# Fitting a nanobody to a DUF5666 protein

The surface this nanobody covers is a patch of strands and an adjoining loop, where charged and nonpolar side chains sit side by side. It belongs to a DUF5666 domain-containing protein from a Verrucomicrobiota bacterium.

Target sequence: MTTRALIFASAFCLTTLAFAQPTTNSPDPAAGAEMTGTIKEYTAGSALVLETLAPSEPVQFKLSKNVTYADKDGKTIEAAGLTMNQKVRVHYTKVGGDNVADKVTLIGN

Starting nanobody: DVQLQASGGGSVQAGGSLRLSCVASQNISSFFVMGWYRQVPGSQRERVALIYRGGTSYAGSVEGRFTISRDNAKNSIYLQMNNLKPEDSAVYYCRAFTFSSYWGQGTQVTVSS

This is the structural model for those sequences.
């Protein structure tokens, strides 16, 4: 019978037992992903909608309660610093089918 | 349990116009985004037009010819399609977005040269 539920290591598709994951250019699905796009909807503390370029699709994010914001120089800014049509990079994880953003970085107009 | 019903497809000669309608079963102000996609057999659905609270977005191939609009009182969005070309022939689908997405039934558009 399958014992799939008892793998201690994270579900990394390419690694053996994970005592420590090597740092690579490949994103780790469990550690999160990044996406860039233009802000099309924004509700502080709640939701962010981007339109990406390739593919050109709306992508919805729930904002983590611990979400942080940064300007293009990496300086922390407040949630009120985001406005429509700004370009951003979003770090997020998938939780129960939802994209949950924990960092939003302005990258320019 | 969101229901989207698209209509207004048909046959038209190149250069003609059609207007598509999509009626939602609930208040459309609850969606972040609504829009139109189209599909030619053997291909994936492609974005045609989207409408957000703050604006619209179009595929480059339809910009200037198609206009998406919204009527909250009728729980509807529309796609006005002008100067139709044979390459616009497809099944057109309405889509609505929250943290999930919902699709309507397709409506066929056929443009003959």
């Amino acid at each position: 019978m399958t014992t799939r539920a008892l793998i201690f290591a994270s579900a990394f598709c390419l690694t053996t037992l994970a005592f420590a994951q090597p740092t690579t250019n490949s994103p780790d699905p469990a550690a999160g992903a990044e996406m860039t796009g233009t802000i099309k909807e924004y509700t502080a503390g709640s939701a962010l909608v981007l339109e990406t370029l390739a593919p050109s699709e709306p992508v919805q994010f729930k904002l983590s309660k611990n979400v942080t914001y940064a300007d293009k120089d990496g300086k922390t800014i407040e949630a009120a610093g985001l406005t429509m049509n700004q370009k951003v990079r979003v770090h997020y994880t998938k939780v129960g089918g939802d994209n949950v953003a924990d960092k939003v970085t302005l990258i320019g107009n | 349990d969101v229901q989207l019903q698209a209509s207004g497809g048909g046959s038209v000669q190149a250069g003609g116009s059609l207007r598509l309608s999509c009626v939602a079963s609930q208040n459309i102000s609850s969606f972040f985004v609504m829009g139109w996609y189209r599909q030619v057999p053997g291909s994936q659905r492609e974005r045609v037009a989207l409408i957000y609270r703050g604006g619209t977005s179009y595929a480059g191939s339809v910009e200037g010819r198609f206009t998406i609009s919204r009527d909250n009182a009728k729980n509807s969005i529309y796609l006005q399609m002008n100067n139709l070309k044979p390459e616009d022939s497809a099944v057109y689908y309405c889509r609505a977005f929250t943290f999930s997405s919902y699709w309507g039934q397709g409506t066929q558009v056929t443009v003959s040269s």

The target's strands supply K40, E41, A47, V49, E51, Q60, F61 and K62, and its loop adds T52, S56, E57 and P58. Numbering runs sequentially along each chain, without an antibody scheme.

Each variant is compared with the parent sequence, the best design up to that point. All structures and binding outcomes here are computed predictions, not assay results.

## Y52->L/G54->W

What does Y52->L/G54->W do to predicted affinity? It lowers it sharply.

In the binder's CDR2, Y52 rests against target K40, E41, E51 and P58 and hydrogen-bonds to E51, while G54 grazes target E41. The variant has no reliable binding position. Either the lost phenol or the added bulk could be responsible.

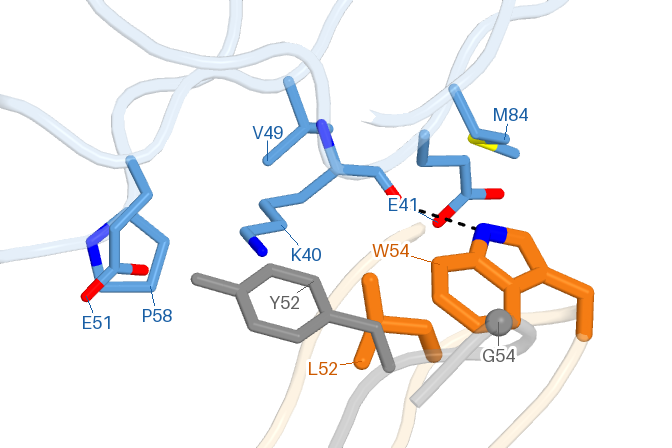
Y52->L/G54->W near target K40, E41, E51 and P58, with old side chains gray, new ones orange and target residues blue. Dashes in these pictures mark polar contacts in a single prediction; only those that persist from model to model count as bonds in the text.

## Y52->Q/R53->Y

Which is predicted to bind more tightly, Y52->Q/R53->Y or the parent sequence? The parent, by far.

The binder gives up both the Y52 ring and the charge that lets R53 form a salt bridge with target E41. No dependable complex emerges to show which loss matters more.

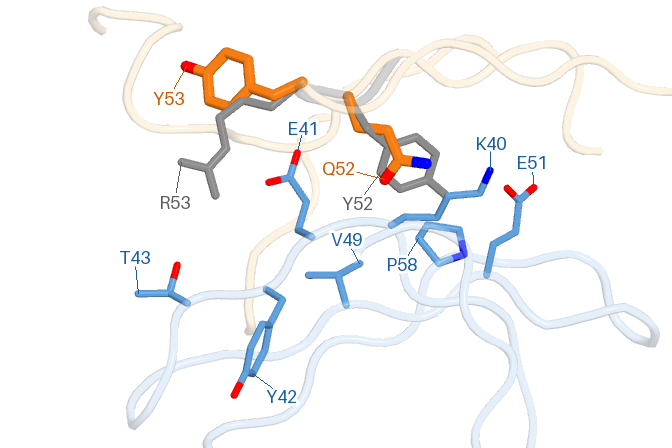
Y52->Q/R53->Y overlaid on the parent's pose, near target K40, E41 and E51.

## T98->S/F99->W

For predicted binding, is T98->S/F99->W an upgrade or a downgrade? An upgrade, and it becomes the parent sequence.

In CDR3, W99 keeps phenylalanine's contacts with target A47, F61 and K62 and adds Q60. Binder S98 gains a backbone hydrogen bond to that same glutamine, which T98 only brushed. The broader indole may cover the strand better, though the two substitutions share the credit.

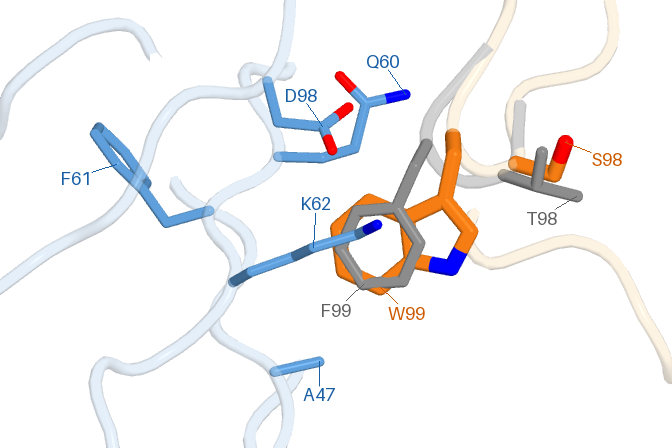
T98->S/F99->W beside target A47, Q60, F61 and K62.

## F97->L

Would F97->L be worth keeping? Yes, predicted binding improves, and it carries forward.

Leucine touches target P58 and Q60, just as phenylalanine did. Elsewhere, binder W99 gains a backbone hydrogen bond to target Q60, while binder Y52 loses contact with P58. The smaller side chain may let CDR3 settle more closely against the strand.

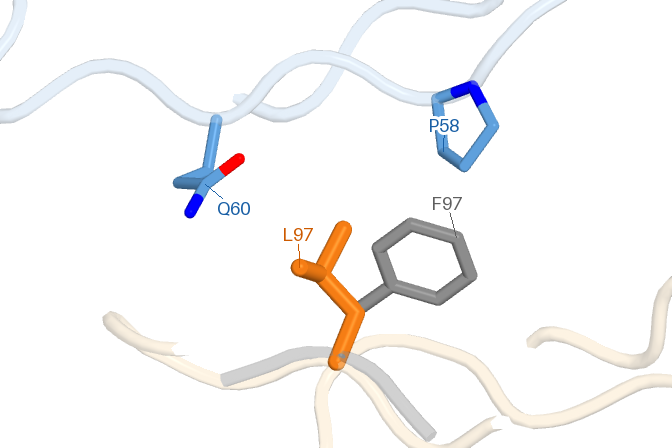
F97->L beside target P58 and Q60.

## S29->D/R53->K/R95->Y

Does S29->D/R53->K/R95->Y undermine the parent's predicted binding? No, it builds on it, and all three substitutions join the parent sequence.

Binder Y95 trades arginine's salt bridge with target E57 for packing against E57 and P58. The hydrogen bond from binder Y37 moves from target E57 to the S56 backbone. Binder K53 retains its contact and backbone hydrogen bond with target E41 but drops the salt bridge, and position 29 makes no lasting contact either way.

Neither salt bridge appears essential, though the gain cannot be assigned to one substitution.

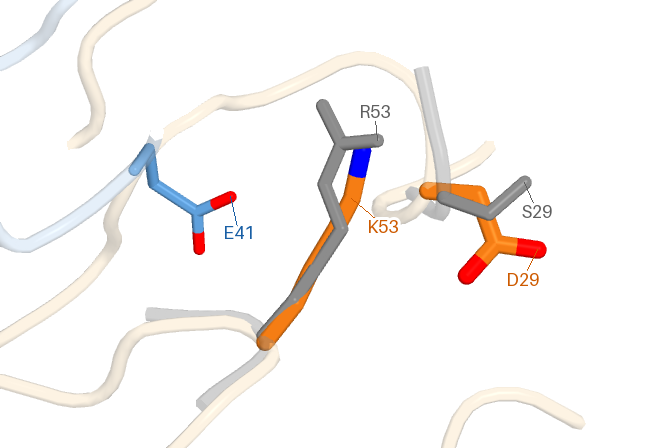
R53->K and S29->D, shown with target E41.

## Y52->E/L97->F

What does Y52->E/L97->F do to predicted affinity? It cuts it steeply.

The variant cannot be placed reliably on the target. Binder position 97 reverts to the less favored phenylalanine, and position 52 swaps its ring for a negative charge that target E41 and E51 plausibly repel.

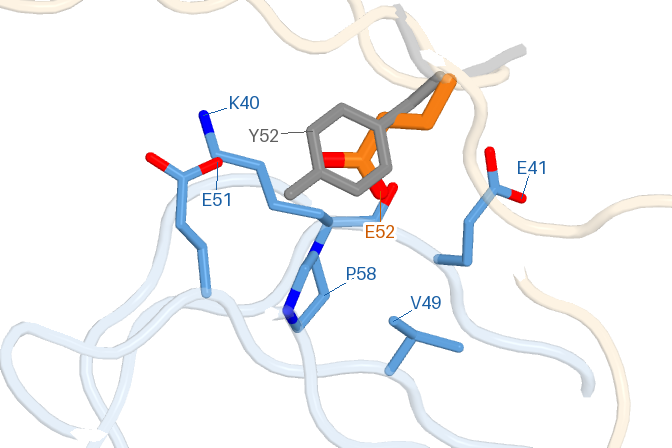
Y52->E overlaid on the parent's pose, near target K40, E41 and E51.

## F32->L

Between F32->L and the parent sequence, which is expected to bind more tightly? The parent.

In CDR1, F32 spans target A47, V49 and Q60, whereas leucine misses A47. Binder L97 and S98 also lose their hold on target Q60, suggesting that the ring both covers a nonpolar patch and supports CDR3.

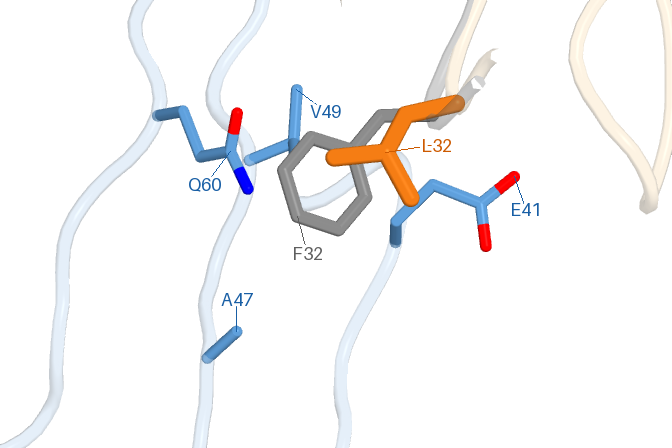
F32->L beside target A47, V49 and Q60.

## L97->T/S98->H

Is L97->T/S98->H an upgrade or a downgrade for modelled binding? Neither. It is a sideways move, and the parent stays.

Binder T97 gives up target P58 but hydrogen-bonds to Q60, while H98 loses serine's backbone bond to Q60. Binder Y95 and S101 gain hydrogen bonds to target E57. The new polar contacts may roughly offset the losses.

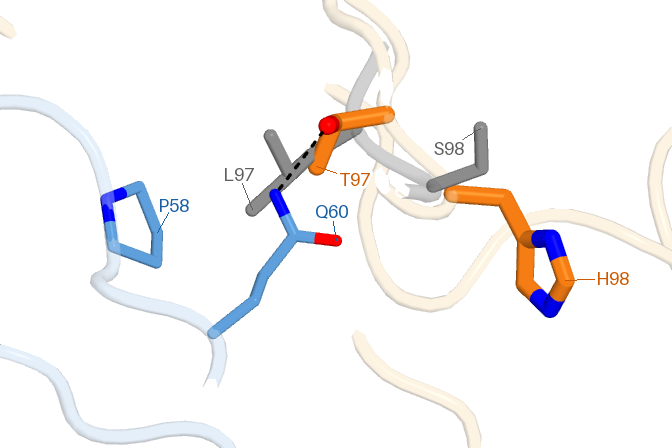
L97->T/S98->H beside target P58 and Q60.

## L50->F/Y52->D/L97->Y

Would L50->F/Y52->D/L97->Y be worth adopting? No, predicted binding declines severely.

Both binder leucines touch target P58 in the parent, so larger rings could crowd it. Binder D52 would also face the target's acidic E41 and E51. Without a trustworthy model of this complex, both explanations remain tentative.

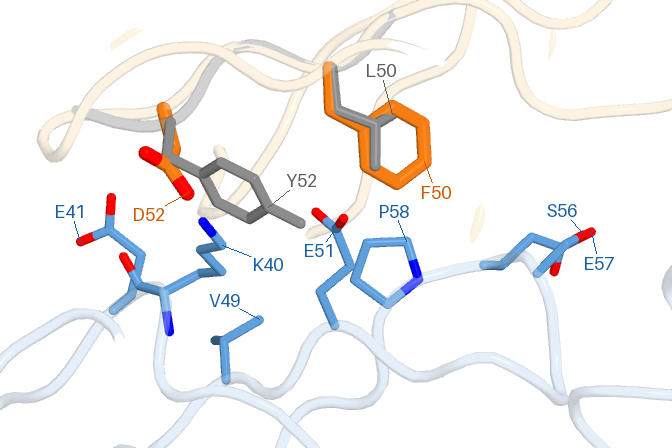
Y52->D and L50->F overlaid on the parent's pose, near target E41, E51 and P58.

## Y52->G/S57->P

Does Y52->G/S57->P undermine what the parent does well? Yes, predicted binding is much weaker.

Binder Y52 and S57 both hydrogen-bond to target E51, and neither replacement has a hydroxyl to do so. Glycine also forfeits the ring's packing, while binder V33, Y37 and R47 each lose a contact with the target loop. The disruption seems to spread beyond CDR2.

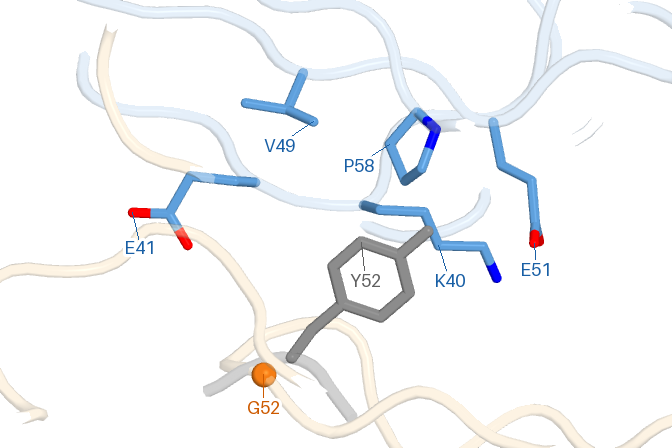
Y52->G near target K40, E41, E51 and P58.

## W99->Q/S100->Y

What does W99->Q/S100->Y do to computed affinity? It lowers it.

Binder Q99 finds a hydrogen bond to target D98 but abandons A47, Q60, F61 and K62. Binder Y100 makes no stable contact, and L97 and S98 lose their interactions with target Q60. The new bond looks like a poor trade for tryptophan's broad surface.

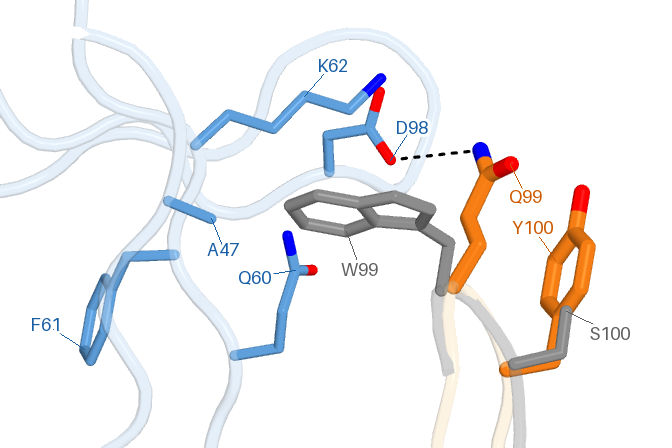
W99->Q/S100->Y near target A47, Q60, K62 and D98.

## F32->Y/Y95->F/L97->Y

Which has the tighter predicted binding, F32->Y/Y95->F/L97->Y or the parent sequence? The parent, by a wide margin.

The binder gains a hydroxyl near the target's nonpolar A47 and V49, loses one near E57, and adds bulk beside P58 and Q60. No convincing bound arrangement results, so contacts cannot identify the cause.

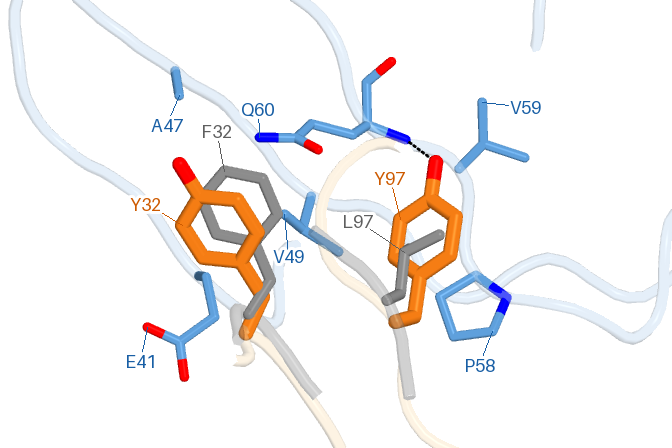
F32->Y and L97->Y near target A47, V49, P58 and Q60.

## F32->L/Y95->R/W99->F

For predicted binding, is F32->L/Y95->R/W99->F a step up or down? A large step down.

Binder R95 restores the salt bridge to target E57 but gives up P58. Binder L32 and F99 both miss target A47, and F99 also misses F61. The charge pair apparently cannot make up for the reduced packing.

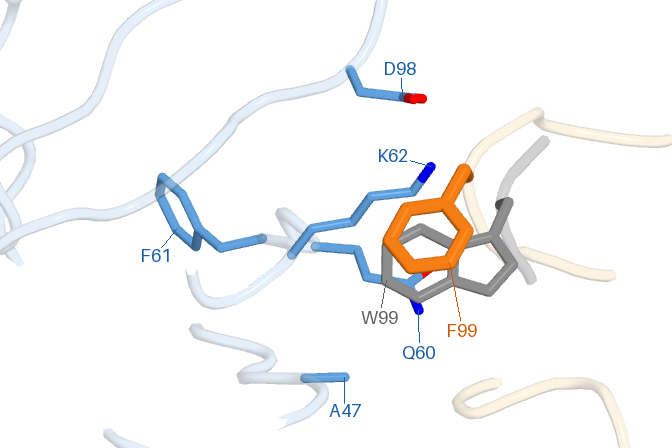
W99->F beside target A47, Q60, F61 and K62.

## W99->I/S100->Q

Would W99->I/S100->Q be worth keeping? No, modelled binding falls steeply.

Binder I99 only skims target Q60, and Q100 finds no lasting partner. Binder L97 and S98 again lose their interactions with Q60. Hydrophobicity alone seems insufficient at position 99, where a wide, flat ring probably matters.

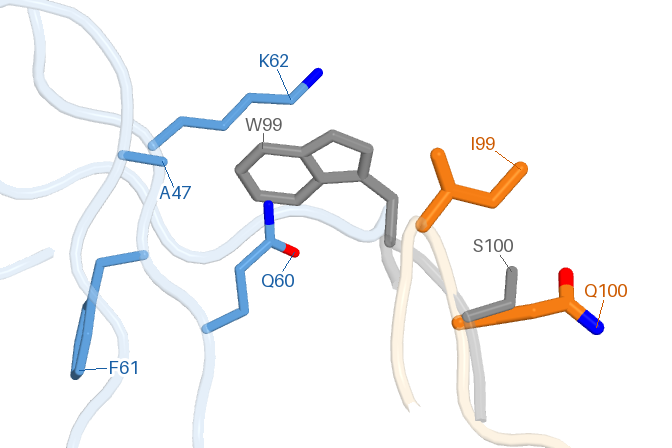
W99->I/S100->Q near target A47, Q60, F61 and K62.

## F32->S/Y95->R/W99->F

Does F32->S/Y95->R/W99->F undermine the parent's predicted binding? Yes, severely.

Binder S32 hydrogen-bonds to target Q60 but leaves A47 and V49. Binder F99 reaches only target Q60 and K62, and R95 exchanges packing for the salt bridge with target E57. Once more, polar gains seem not to repay lost aromatic coverage.

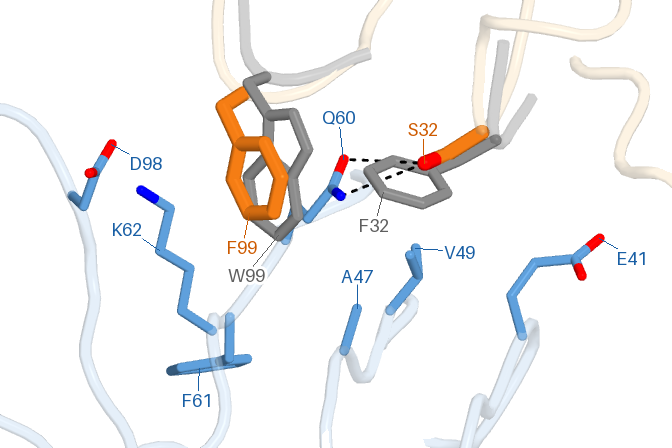
W99->F and F32->S near target A47, V49, Q60 and K62.

## Y95->D

What does Y95->D do to expected affinity? It lowers it drastically.

This substitution alone leaves the binder without a reliable placement. Tyrosine lies against target E57 and P58, whereas aspartate offers little packing surface and is probably repelled by E57.

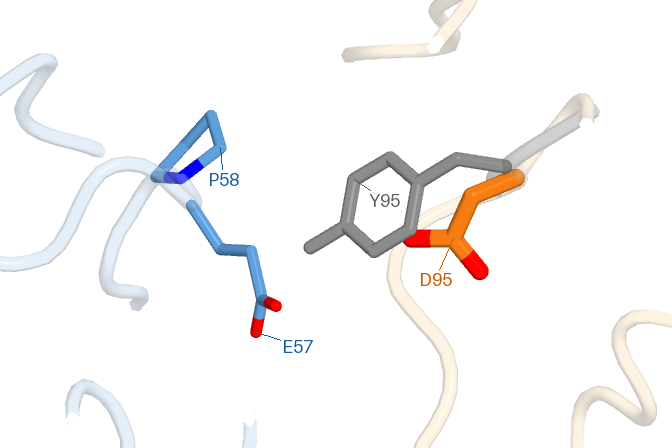
Y95->D overlaid on the parent's pose, beside target E57 and P58.

## Y95->F/L97->G

Which is modelled to bind more tightly, Y95->F/L97->G or the parent sequence? The parent, by a long way.

Binder F95 still touches target E57 and P58, but G97 loses P58 and Q60. Binder F32 and W99 slip off target A47, and S98 loses its bond to Q60. This points toward glycine loosening CDR3, although the missing hydroxyl could contribute.

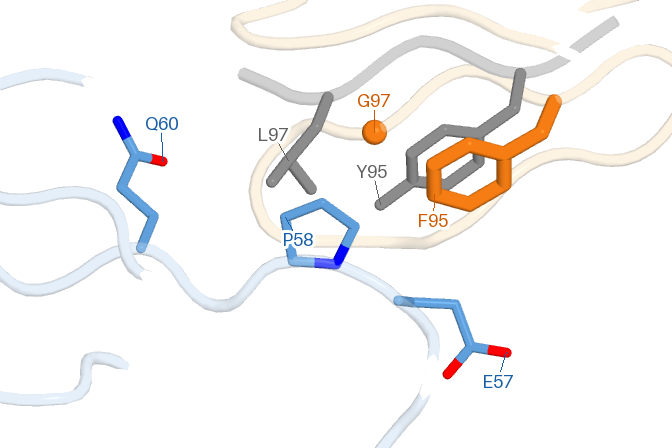
Y95->F/L97->G beside target E57, P58 and Q60.

## V33->M/L50->V/S57->Y

Is V33->M/L50->V/S57->Y an upgrade or a downgrade in predicted binding? A major downgrade.

Binder M33 keeps the contact with target P58, but the shorter V50 loses it. Binder Y57 engages target K40 in place of E51, and framework Y37 lets go of target S56 and E57. A looser grip on the loop may explain the decline.

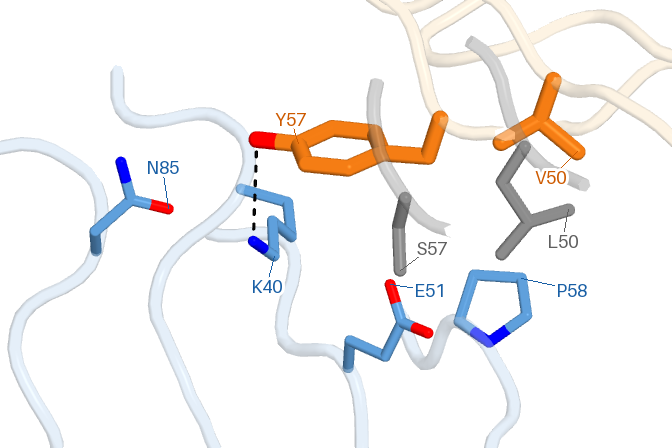
S57->Y and L50->V near target K40, E51 and P58.

## S29->D/R53->K/R95->Y/F97->L/T98->S/F99->W

The best design carries these six substitutions. It is predicted to bind far better than the starting nanobody, and its interface is modelled with confidence.

Final sequence: DVQLQASGGGSVQAGGSLRLSCVASQNIDSFFVMGWYRQVPGSQRERVALIYKGGTSYAGSVEGRFTISRDNAKNSIYLQMNNLKPEDSAVYYCYALSWSSYWGQGTQVTVSS

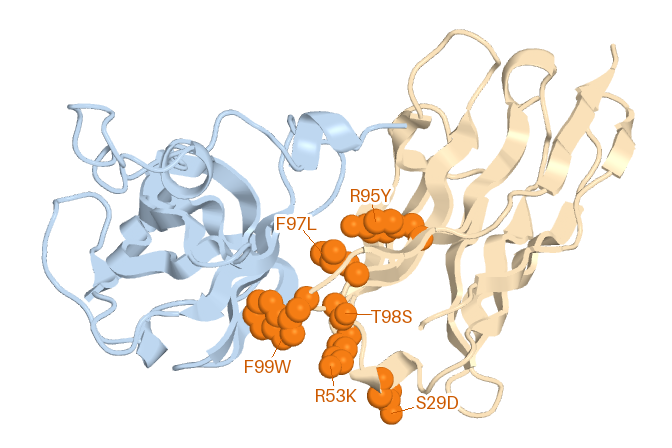
The whole final complex, with the target pale blue, the binder pale orange and side chains that differ from the start as orange spheres.

## What this target wants from a binder

Along the target's strands, the predictions favor broad aromatic coverage: binder W99 over target A47, Q60, F61 and K62, and binder F32 over A47, V49 and Q60. Backbone hydrogen bonds from binder S98 and W99 to target Q60 accompany that packing.

At the target loop, they favor binder Y95 against E57 and P58, with binder V33, Y37, R47 and L50 keeping their loop contacts. Binder position 97 suits a moderate size: leucine outperforms phenylalanine, and threonine keeps pace when paired with H98.

Near target E51, they favor retaining the hydroxyl-bearing binder residues Y52 and S57. Every variant replacing Y52 fares far worse, though each also carries another substitution.

The predictions argue against acidic side chains at binder position 95, and probably at 52, where they face target glutamates. They also disfavor shrinking binder residues 32 or 99, even in return for a new hydrogen bond, and variants that put glycine or a bulky ring at 97.